Editing a minibinder against endoribonuclease YbeY

Our target is endoribonuclease YbeY: MINPLSVPNYSLEITLQFSSPTLQKKWAPKLPIRRVKKWVQSSLEGPAEFTLLFVGNAQSRKLNQTYRNQDHATNVLTFSLDLPSSKNPKTCADLIFCIPVINQEARAQKKDPIKHLTHLIIHGVLHAQGYDHENTKQASDGKPRNRYLKKTGY

We start from this minibinder: MTDKEFEKVLENLIKILEKSENPDKFVVDFILSRAYKILYRYSGNKEKYEKLKELAEKFAKAE

Modelled complex:
């Protein structure tokens, strides 16, 4: 049993990237790095490095088609950089968030888009660390599980 | 990571790029960025890093 008040404060590096200046101008002010790190830190089980890439429908669709042979945008794609024989068990992953899909999901669930995105960020971080959590009601049924590429053959 | 495992990662990335008839620039950039992060993290084969950079330049020009 883990006491949240005594959980170690693991080393965490986060890079935020946006696929266009338009997305960056609109969304970067809503995602200050200090707050994003706070959200992620509570979910860490060890040292970690994440790149959070925020994209539109076209970019999400292209990646989903390339890696999963599915020609549609999806809310989150996870690309692990960890290999089984890693000497340093630091979790490294790229998490790709499709802003338009996430907005659509938030609207359908009558939920604040930033709260929905925050939930998806935490869920993606947990998945990148090896947890297979059932989606909350806020996430699309089956989509997040099918969009994570933790077991890619790279 | 062994050099053999790293070579497989690079070979798979190259196959994806070569398989695409008209690879999209965003996808190419993402694939190469991911390969670069893996190389940097594991300090793999320097010659294969240079080959990856060369392929990136070719695909960026081919559009």
């Amino acid at each position: 049993m883990i006491n949240p008040l005594s959980v170690p404060n693991y080393s965490l590096e986060i890079t935020l990237q946006f696929s266009s200046p338009t997305l960056q101008k609109k969304w970067a002010p809503k995602l200050p790095i200090r707050r994003v790190k706070k959200w992620v830190q509570s979910s860490l089980e060890g040292p970690a490095e994440f790149t959070l890439l925020f994209v539109g429908n076209a970019q999400s669709r292209k990646l989903n088609q390339t890696y999963r042979n599915q020609d549609h945008a999806t809310n989150v794609l996870t690309f692990s950089l960890d290999l089984p024989s890693s000497k340093n068990p630091k979790t490294c992953a790229d998490l790709i968030f499709c802003i338009p899909v996430i907005n659509q999901e938030a609207r359908a669930q009558k939920k604040d888009p930033i709260k929905h995105l925050t939930h998806l960020i935490i869920h993606g971080v947990l998945h990148a660390q090896g947890y297979d959590h059932e989606n909350t009601k806020q996430a699309s049924d089956g989509k997040p599980r099918n969009r994570y590429l933790k077991k890619t053959g790279y | 990571m062994t050099d053999k495992e790293f070579e497989k990662v690079l070979e798979n990335l190259i196959k994806i790029l070569e398989k695409s008839e008209n690879p999209d620039k965003f996808v190419v950039d993402f694939i190469l960025s991911r390969a670069y992060k893996i190389l940097y993290r594991y300090s793999g084969n320097k010659e294969k890093y240079e080959k990856l950079k060369e392929l990136a330049e070719k695909f960026a020009k081919a559009e």

Every structure and outcome here is computed rather than measured, with each verdict resting on how a predicted interface scores.

1. The first mutant changes the binder from T to V at position 2 and from I to L at position 38. The predicted effect is strongly positive. T2, in the first helix, has no lasting contact with the target, whereas V2 rests against the target's loop residues S85 and S86. The binder's M1 and E5 also gain contacts along that loop. Position 38, in the second helix, touches target L81 either way. The gain may come from a better seated first helix, though we cannot separate the edits. Both carry forward into the current lead.

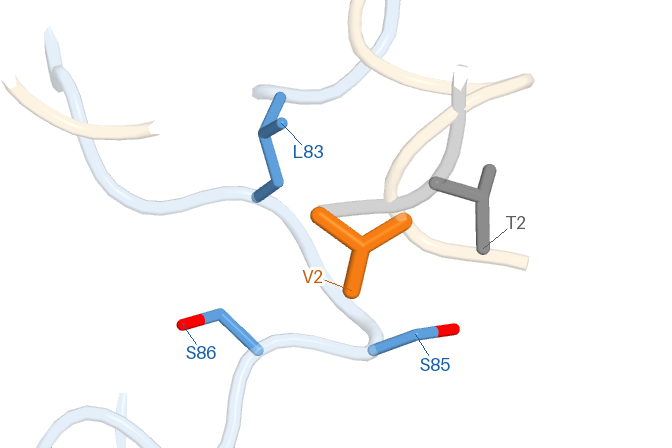
T to V at position 2 near target L83, S85 and S86, with the old binder laid onto the new pose, the old side chain gray, the new one orange and target residues blue. Each close-up shows one of several predicted models, with close polar atoms joined by dashes; the text counts only contacts that most of the models share.

2. Next come R to Y at position 34 and K to E at position 37, both in the second helix. The modelled interaction gets weaker. Y34 keeps a hydrogen bond to the backbone of target S80 but loses contact with target F79. K37 forms a hydrogen bond to target T51 and a salt bridge with target D94; E37 gives up both and puts a negative charge beside D94, which is probably repulsive. The pose also shifts, and we keep neither edit.

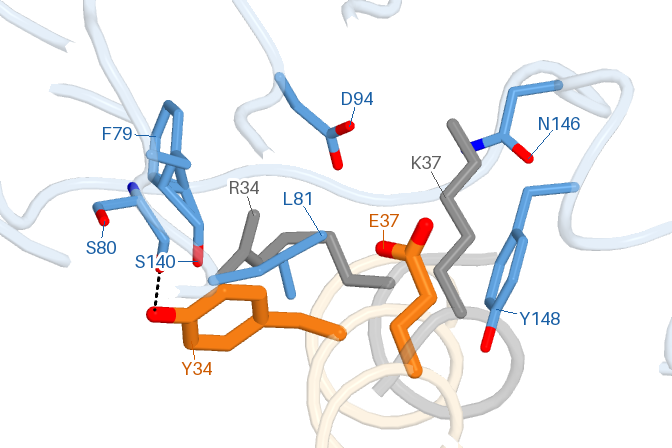
R to Y at position 34 and K to E at position 37, with target F79, S80, L81 and D94.

3. With E to L at position 5 and Y to T at position 42, the modelled interface deteriorates sharply. L5 still touches target P84 but loses the hydrogen bonds to target S85. In the second helix, T42 keeps contact with target L83, yet lacks tyrosine's hydrogen bonds to the backbone of target L81 and L83. Both helices appear to lose polar anchors on the same loop. The current lead stands.

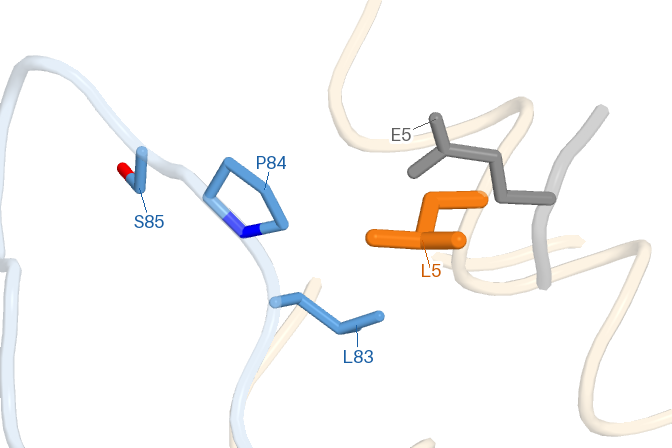
E to L at position 5, beside target L83, P84 and S85.

4. Now take E to D at position 5 with I to T at position 16. This mutant is far inferior by the score and is set aside. D5 preserves the hydrogen bonds to target S85, although it leaves target L83. Further along the first helix, I16 lies against target T66 and Y67, while the smaller, more polar T16 only grazes T66. Losing that hydrophobic contact is a plausible cause.

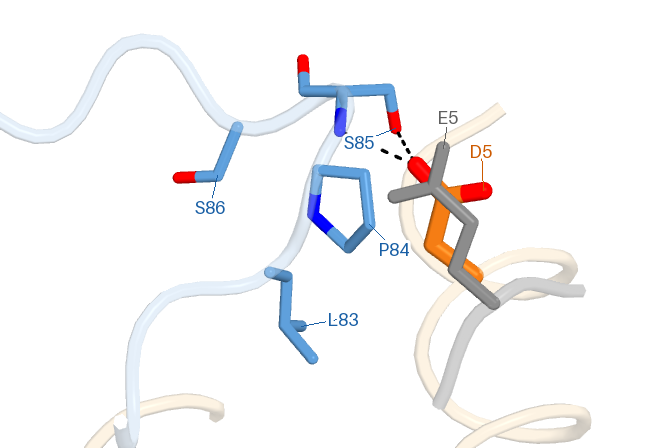
E to D at position 5, with the target loop from L83 to S86.

5. Here the edits are V to T at position 2 and R to H at position 41, and the predicted effect is strongly negative. T2 lets go of target S85 and S86. R41, in the second helix, forms a salt bridge with target D82 and hydrogen bonds to the backbone of target L81 and K90. The shorter, mostly neutral histidine instead bonds to target E49 and touches target L83, apparently a poor exchange. Neither edit stays.

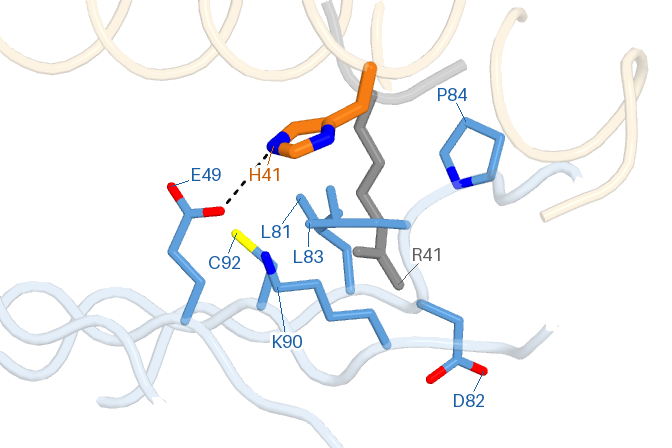
R to H at position 41, among target E49, L81, D82, L83 and K90.

6. Combining I to F at position 16 with R to N at position 34 gives what is expected to be a much weaker binder. The prediction cannot place it reliably, so we have no new contacts to read. Phenylalanine might crowd the space beside target T66 and Y67, and asparagine may be too short to reach the backbone of target F79 and S80. We stay with the current lead.

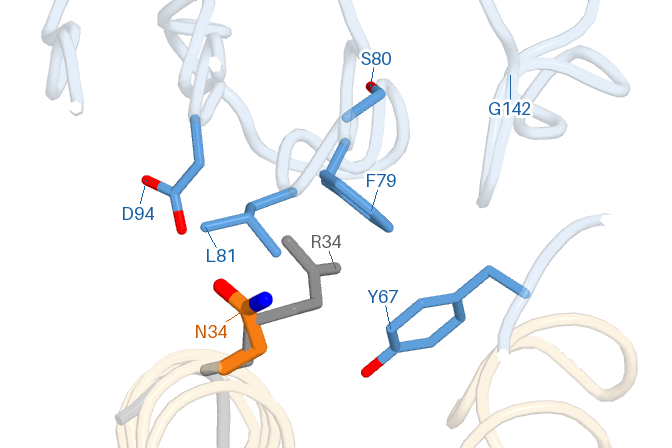
R to N at position 34, with target F79, S80, L81 and D94.

7. This mutant carries V to I at position 27 and R to I at position 41. It is inferior by the score. In the second helix, I27 remains against target K62 but trades target T66 for L63. I41 retains contact with target L81 and C92 while losing the salt bridge and hydrogen bonds, which suggests that nonpolar contact alone falls short here. Both edits are dropped.

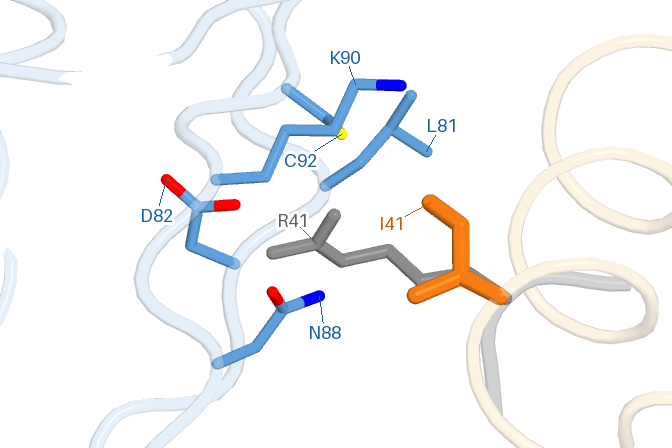
R to I at position 41, near target L81, D82, K90 and C92.

8. For L to K at position 38 and R to G at position 41, the modelled interaction gets much weaker, and no trustworthy pose emerges. Lysine brings a charge to where leucine meets the hydrophobic target L81. Glycine removes the side chain that pairs with target D82, and it tends to destabilize helices. Either could be responsible, and neither is kept.

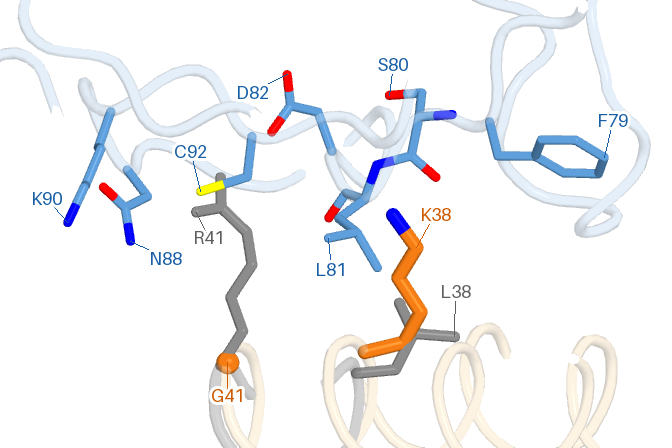
R to G at position 41 and L to K at position 38, with the mutant laid onto the earlier design's pose near target L81, D82 and C92.

9. We turn to E to A at position 5 and R to M at position 41. The modelled interface deteriorates greatly. A5 merely brushes target L83 and P84, with no hydrogen bond to target S85, and M41 touches only target C92. The binder's M1, V2 and Y42 lose loop contacts too, so the polar anchors may help hold their neighbours in place. The current lead is unchanged.

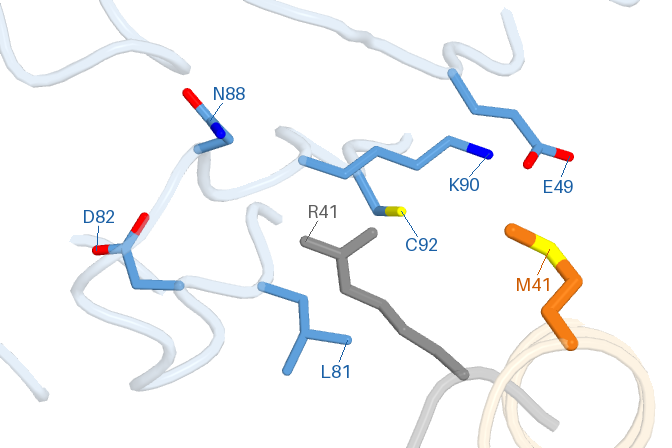
R to M at position 41, with target L81, D82, K90 and C92.

10. With V to A at position 9 and R to K at position 41, the modelled interaction gets stronger. In the first helix, V9 only skims target L83 and D141, whereas A9 sits against target Y154. K41 gives up target L81 but preserves the salt bridge with target D82, the hydrogen bond to the backbone of K90 and contact with N88 and C92. A long, positive side chain seems to be what this site favors, although either edit could supply the gain. This becomes the current lead.

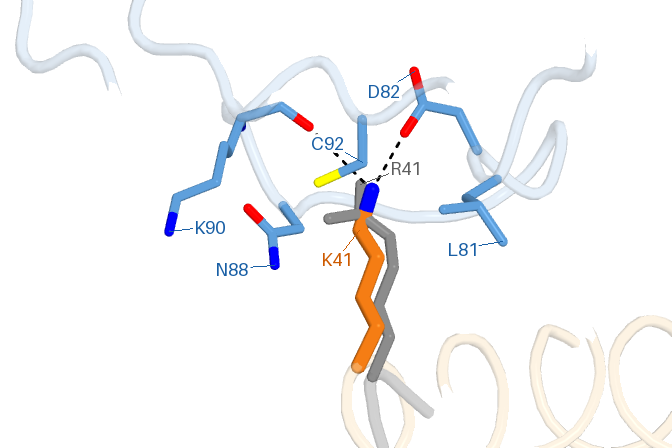
R to K at position 41, surrounded by target L81, D82, N88, K90 and C92.

11. Next we have M to S at position 1 and E to D at position 5. The mutant is superior by the score, and both edits carry forward. At the binder's tip, S1 makes less contact with target S85 than methionine does. D5 keeps the hydrogen bonds to S85 and this time touches both target L83 and P84, while binder R34 gains contact with target L81. These small changes do not clearly explain the gain, but they show that aspartate can work here, casting more suspicion on T16 in mutant 4.

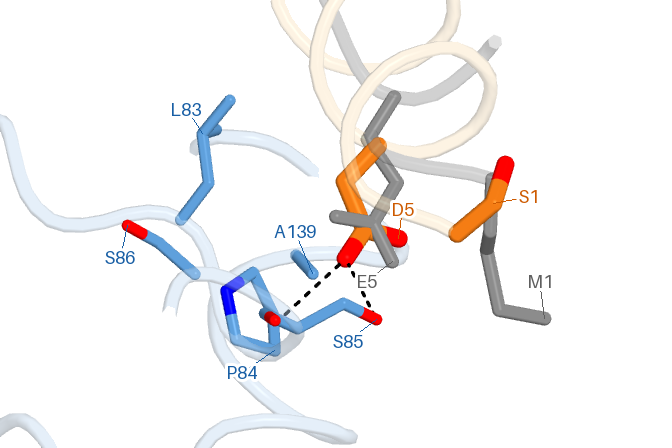
E to D at position 5 and M to S at position 1, beside target L83, P84, S85 and S86.

12. The edits I to T at position 16 and E to K at position 21 have a strongly negative predicted effect. T16 still touches target Y67, but the binder's nearby L13 no longer does. Position 21, in a loop, has no persistent target contact in either form. Threonine may disturb the hydrophobic patch facing Y67, though an indirect effect of the charge reversal remains possible. We discard the pair.

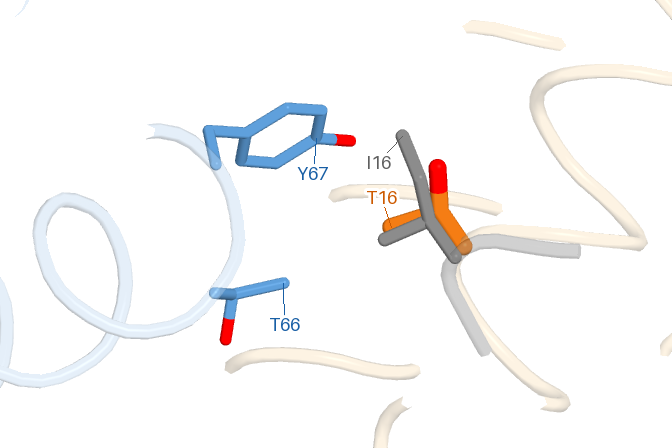
I to T at position 16, with target T66 and Y67.

13. Now consider V to I at position 2 and L to V at position 55. This mutant is expected to be a weaker binder. I2 meets target S85 and S86 just as valine does, and position 55, in the third helix, makes no steady contact with the target before or after. The contacts do not explain the decline, and the current lead holds.

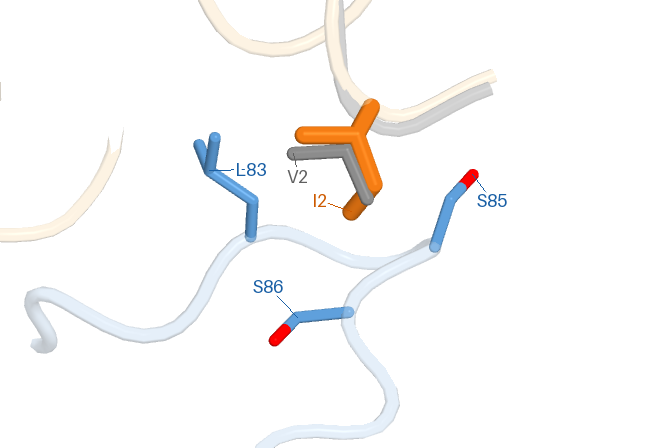
V to I at position 2, near target L83, S85 and S86.

14. With N to G at position 22 and R to L at position 34, the modelled interface deteriorates severely. L34 touches target F79, L81 and D94 but cannot reproduce arginine's hydrogen bonds to the target backbone or its salt bridge with D94. Position 22 lies in a loop with no regular target contact, where glycine could add flexibility. The pose shifts, and binder V2 and D5 lose contacts with the target loop. Neither edit is adopted.

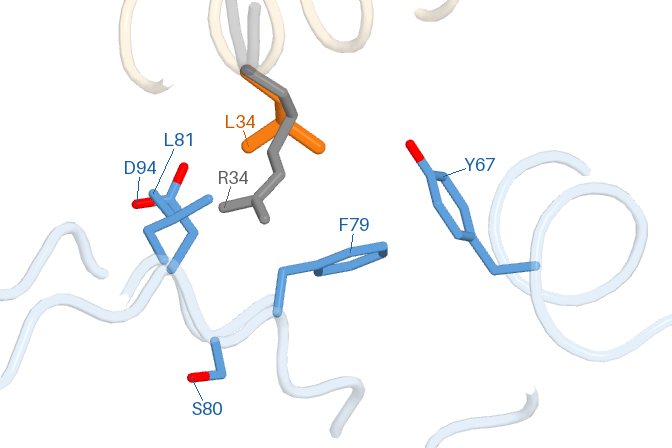
R to L at position 34, with target Y67, F79, S80, L81 and D94.

15. R to L at position 34 appears again, now with K to E at position 58. The predicted effect is roughly neutral. L34 again lacks arginine's polar bonds, but lies against target F79, D94 and Y154, while binder L38 and K41 pick up target L83 and N88, respectively. Position 58, in the third helix, stays out of steady contact. New packing may compensate, so leucine alone need not account for mutant 14. We retain the current lead.

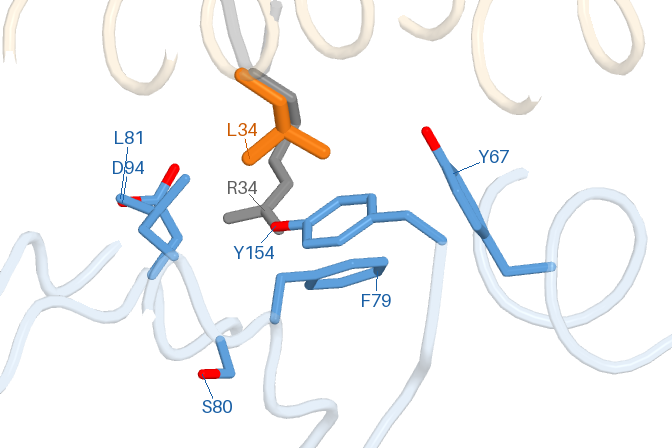
R to L at position 34, with target F79, L81, D94 and Y154.

16. Here we change S to Y at position 1 and R to Y at position 34. The result is far inferior by the score. Y1 gains contact with target S85. Y34 keeps the hydrogen bond to the backbone of target S80, but loses the one to target F79 and the salt bridge with D94. Since leucine can forgo these at little cost, the rigid ring may fit poorly, or Y1 may contribute. Both edits are left behind.

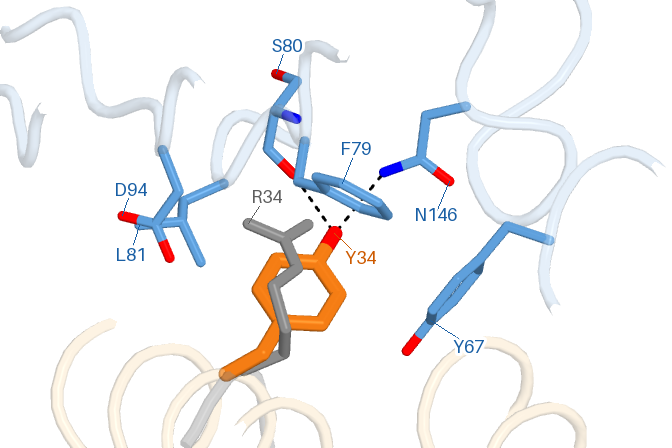
R to Y at position 34, near target F79, S80, L81 and D94.

17. For A to N at position 9 and F to I at position 30, the modelled interaction gets far weaker, with no dependable pose. In the current lead, F30 on the second helix nestles among target L63, Y67, F79 and I96, a hydrophobic pocket that the smaller, branched isoleucine may fill poorly. Asparagine also adds a polar group where A9 now just skims target L83. We keep neither.

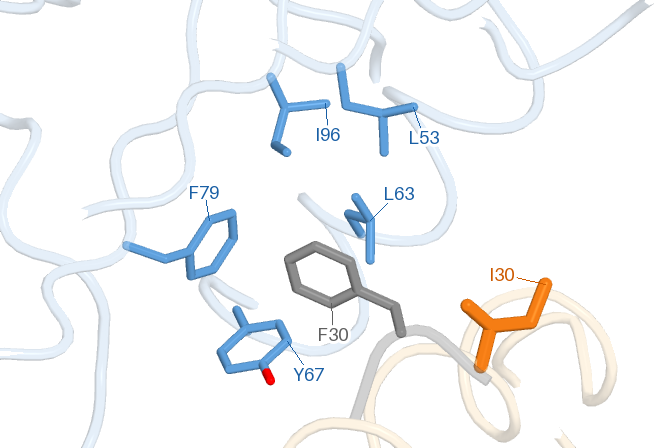
F to I at position 30, with the mutant laid onto the earlier design's pose among target L53, L63, Y67, F79 and I96.

18. This mutant pairs L to D at position 38 with Y to F at position 42, and is expected to be a much weaker binder. Its placement is uncertain, so we reason from the old contacts. Aspartate would put a charge against target L81, and phenylalanine lacks the hydroxyl that can bond to the backbone of target L81 and L83. Either could loosen the hold on that loop, and the current lead remains.

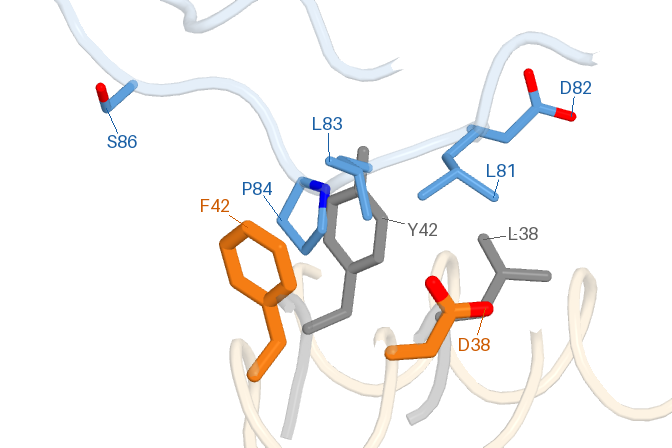
Y to F at position 42 and L to D at position 38, with target L81, D82, L83 and S86.

The best design overall is mutant 11, far superior to the start by the score and with a confidently predicted interface. It carries S1, V2, D5, A9, L38 and K41: SVDKDFEKALENLIKILEKSENPDKFVVDFILSRAYKLLYKYSGNKEKYEKLKELAEKFAKAE

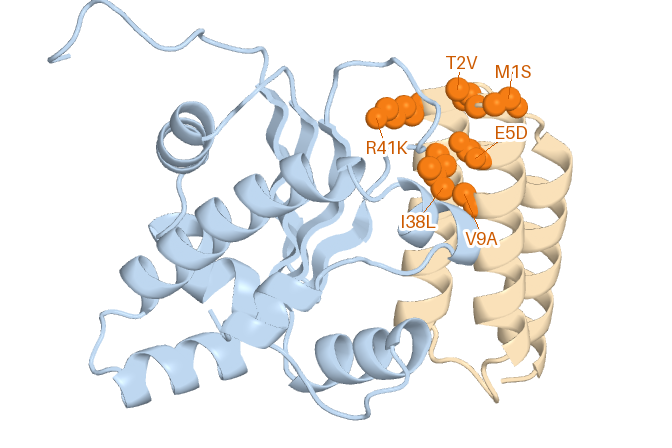
The whole final complex, with the target pale blue, the binder pale orange and side chains that differ from the start as orange spheres.

So what does this target want? The predictions favor a hydrophobic binder face, with F30 in the pocket around target L63, Y67, F79 and I96, flanked by F26 and V27. Binder L13, I16 and I31 gather around target Y67, and L38 covers target L81. Around that face they favor complementary charges: binder D24 against target K62, R34 and K37 against target D94, and lysine or arginine at position 41 against target D82. Leucine can be tolerated at position 34, depending on its partner edit. Along the target loop from L81 to S86, they favor valine at binder position 2, an acidic hydrogen bond partner at 5 and tyrosine at 42, with alanine nearby at 9.

Because the edits come in pairs, the warnings are inferences. The predictions disfavor designs with a nonpolar side chain at binder position 5, threonine at 16, isoleucine in place of the ring at 30, tyrosine at 34, a negative charge at 37, either charge at 38, a neutral residue at 41, or the loss of tyrosine at 42.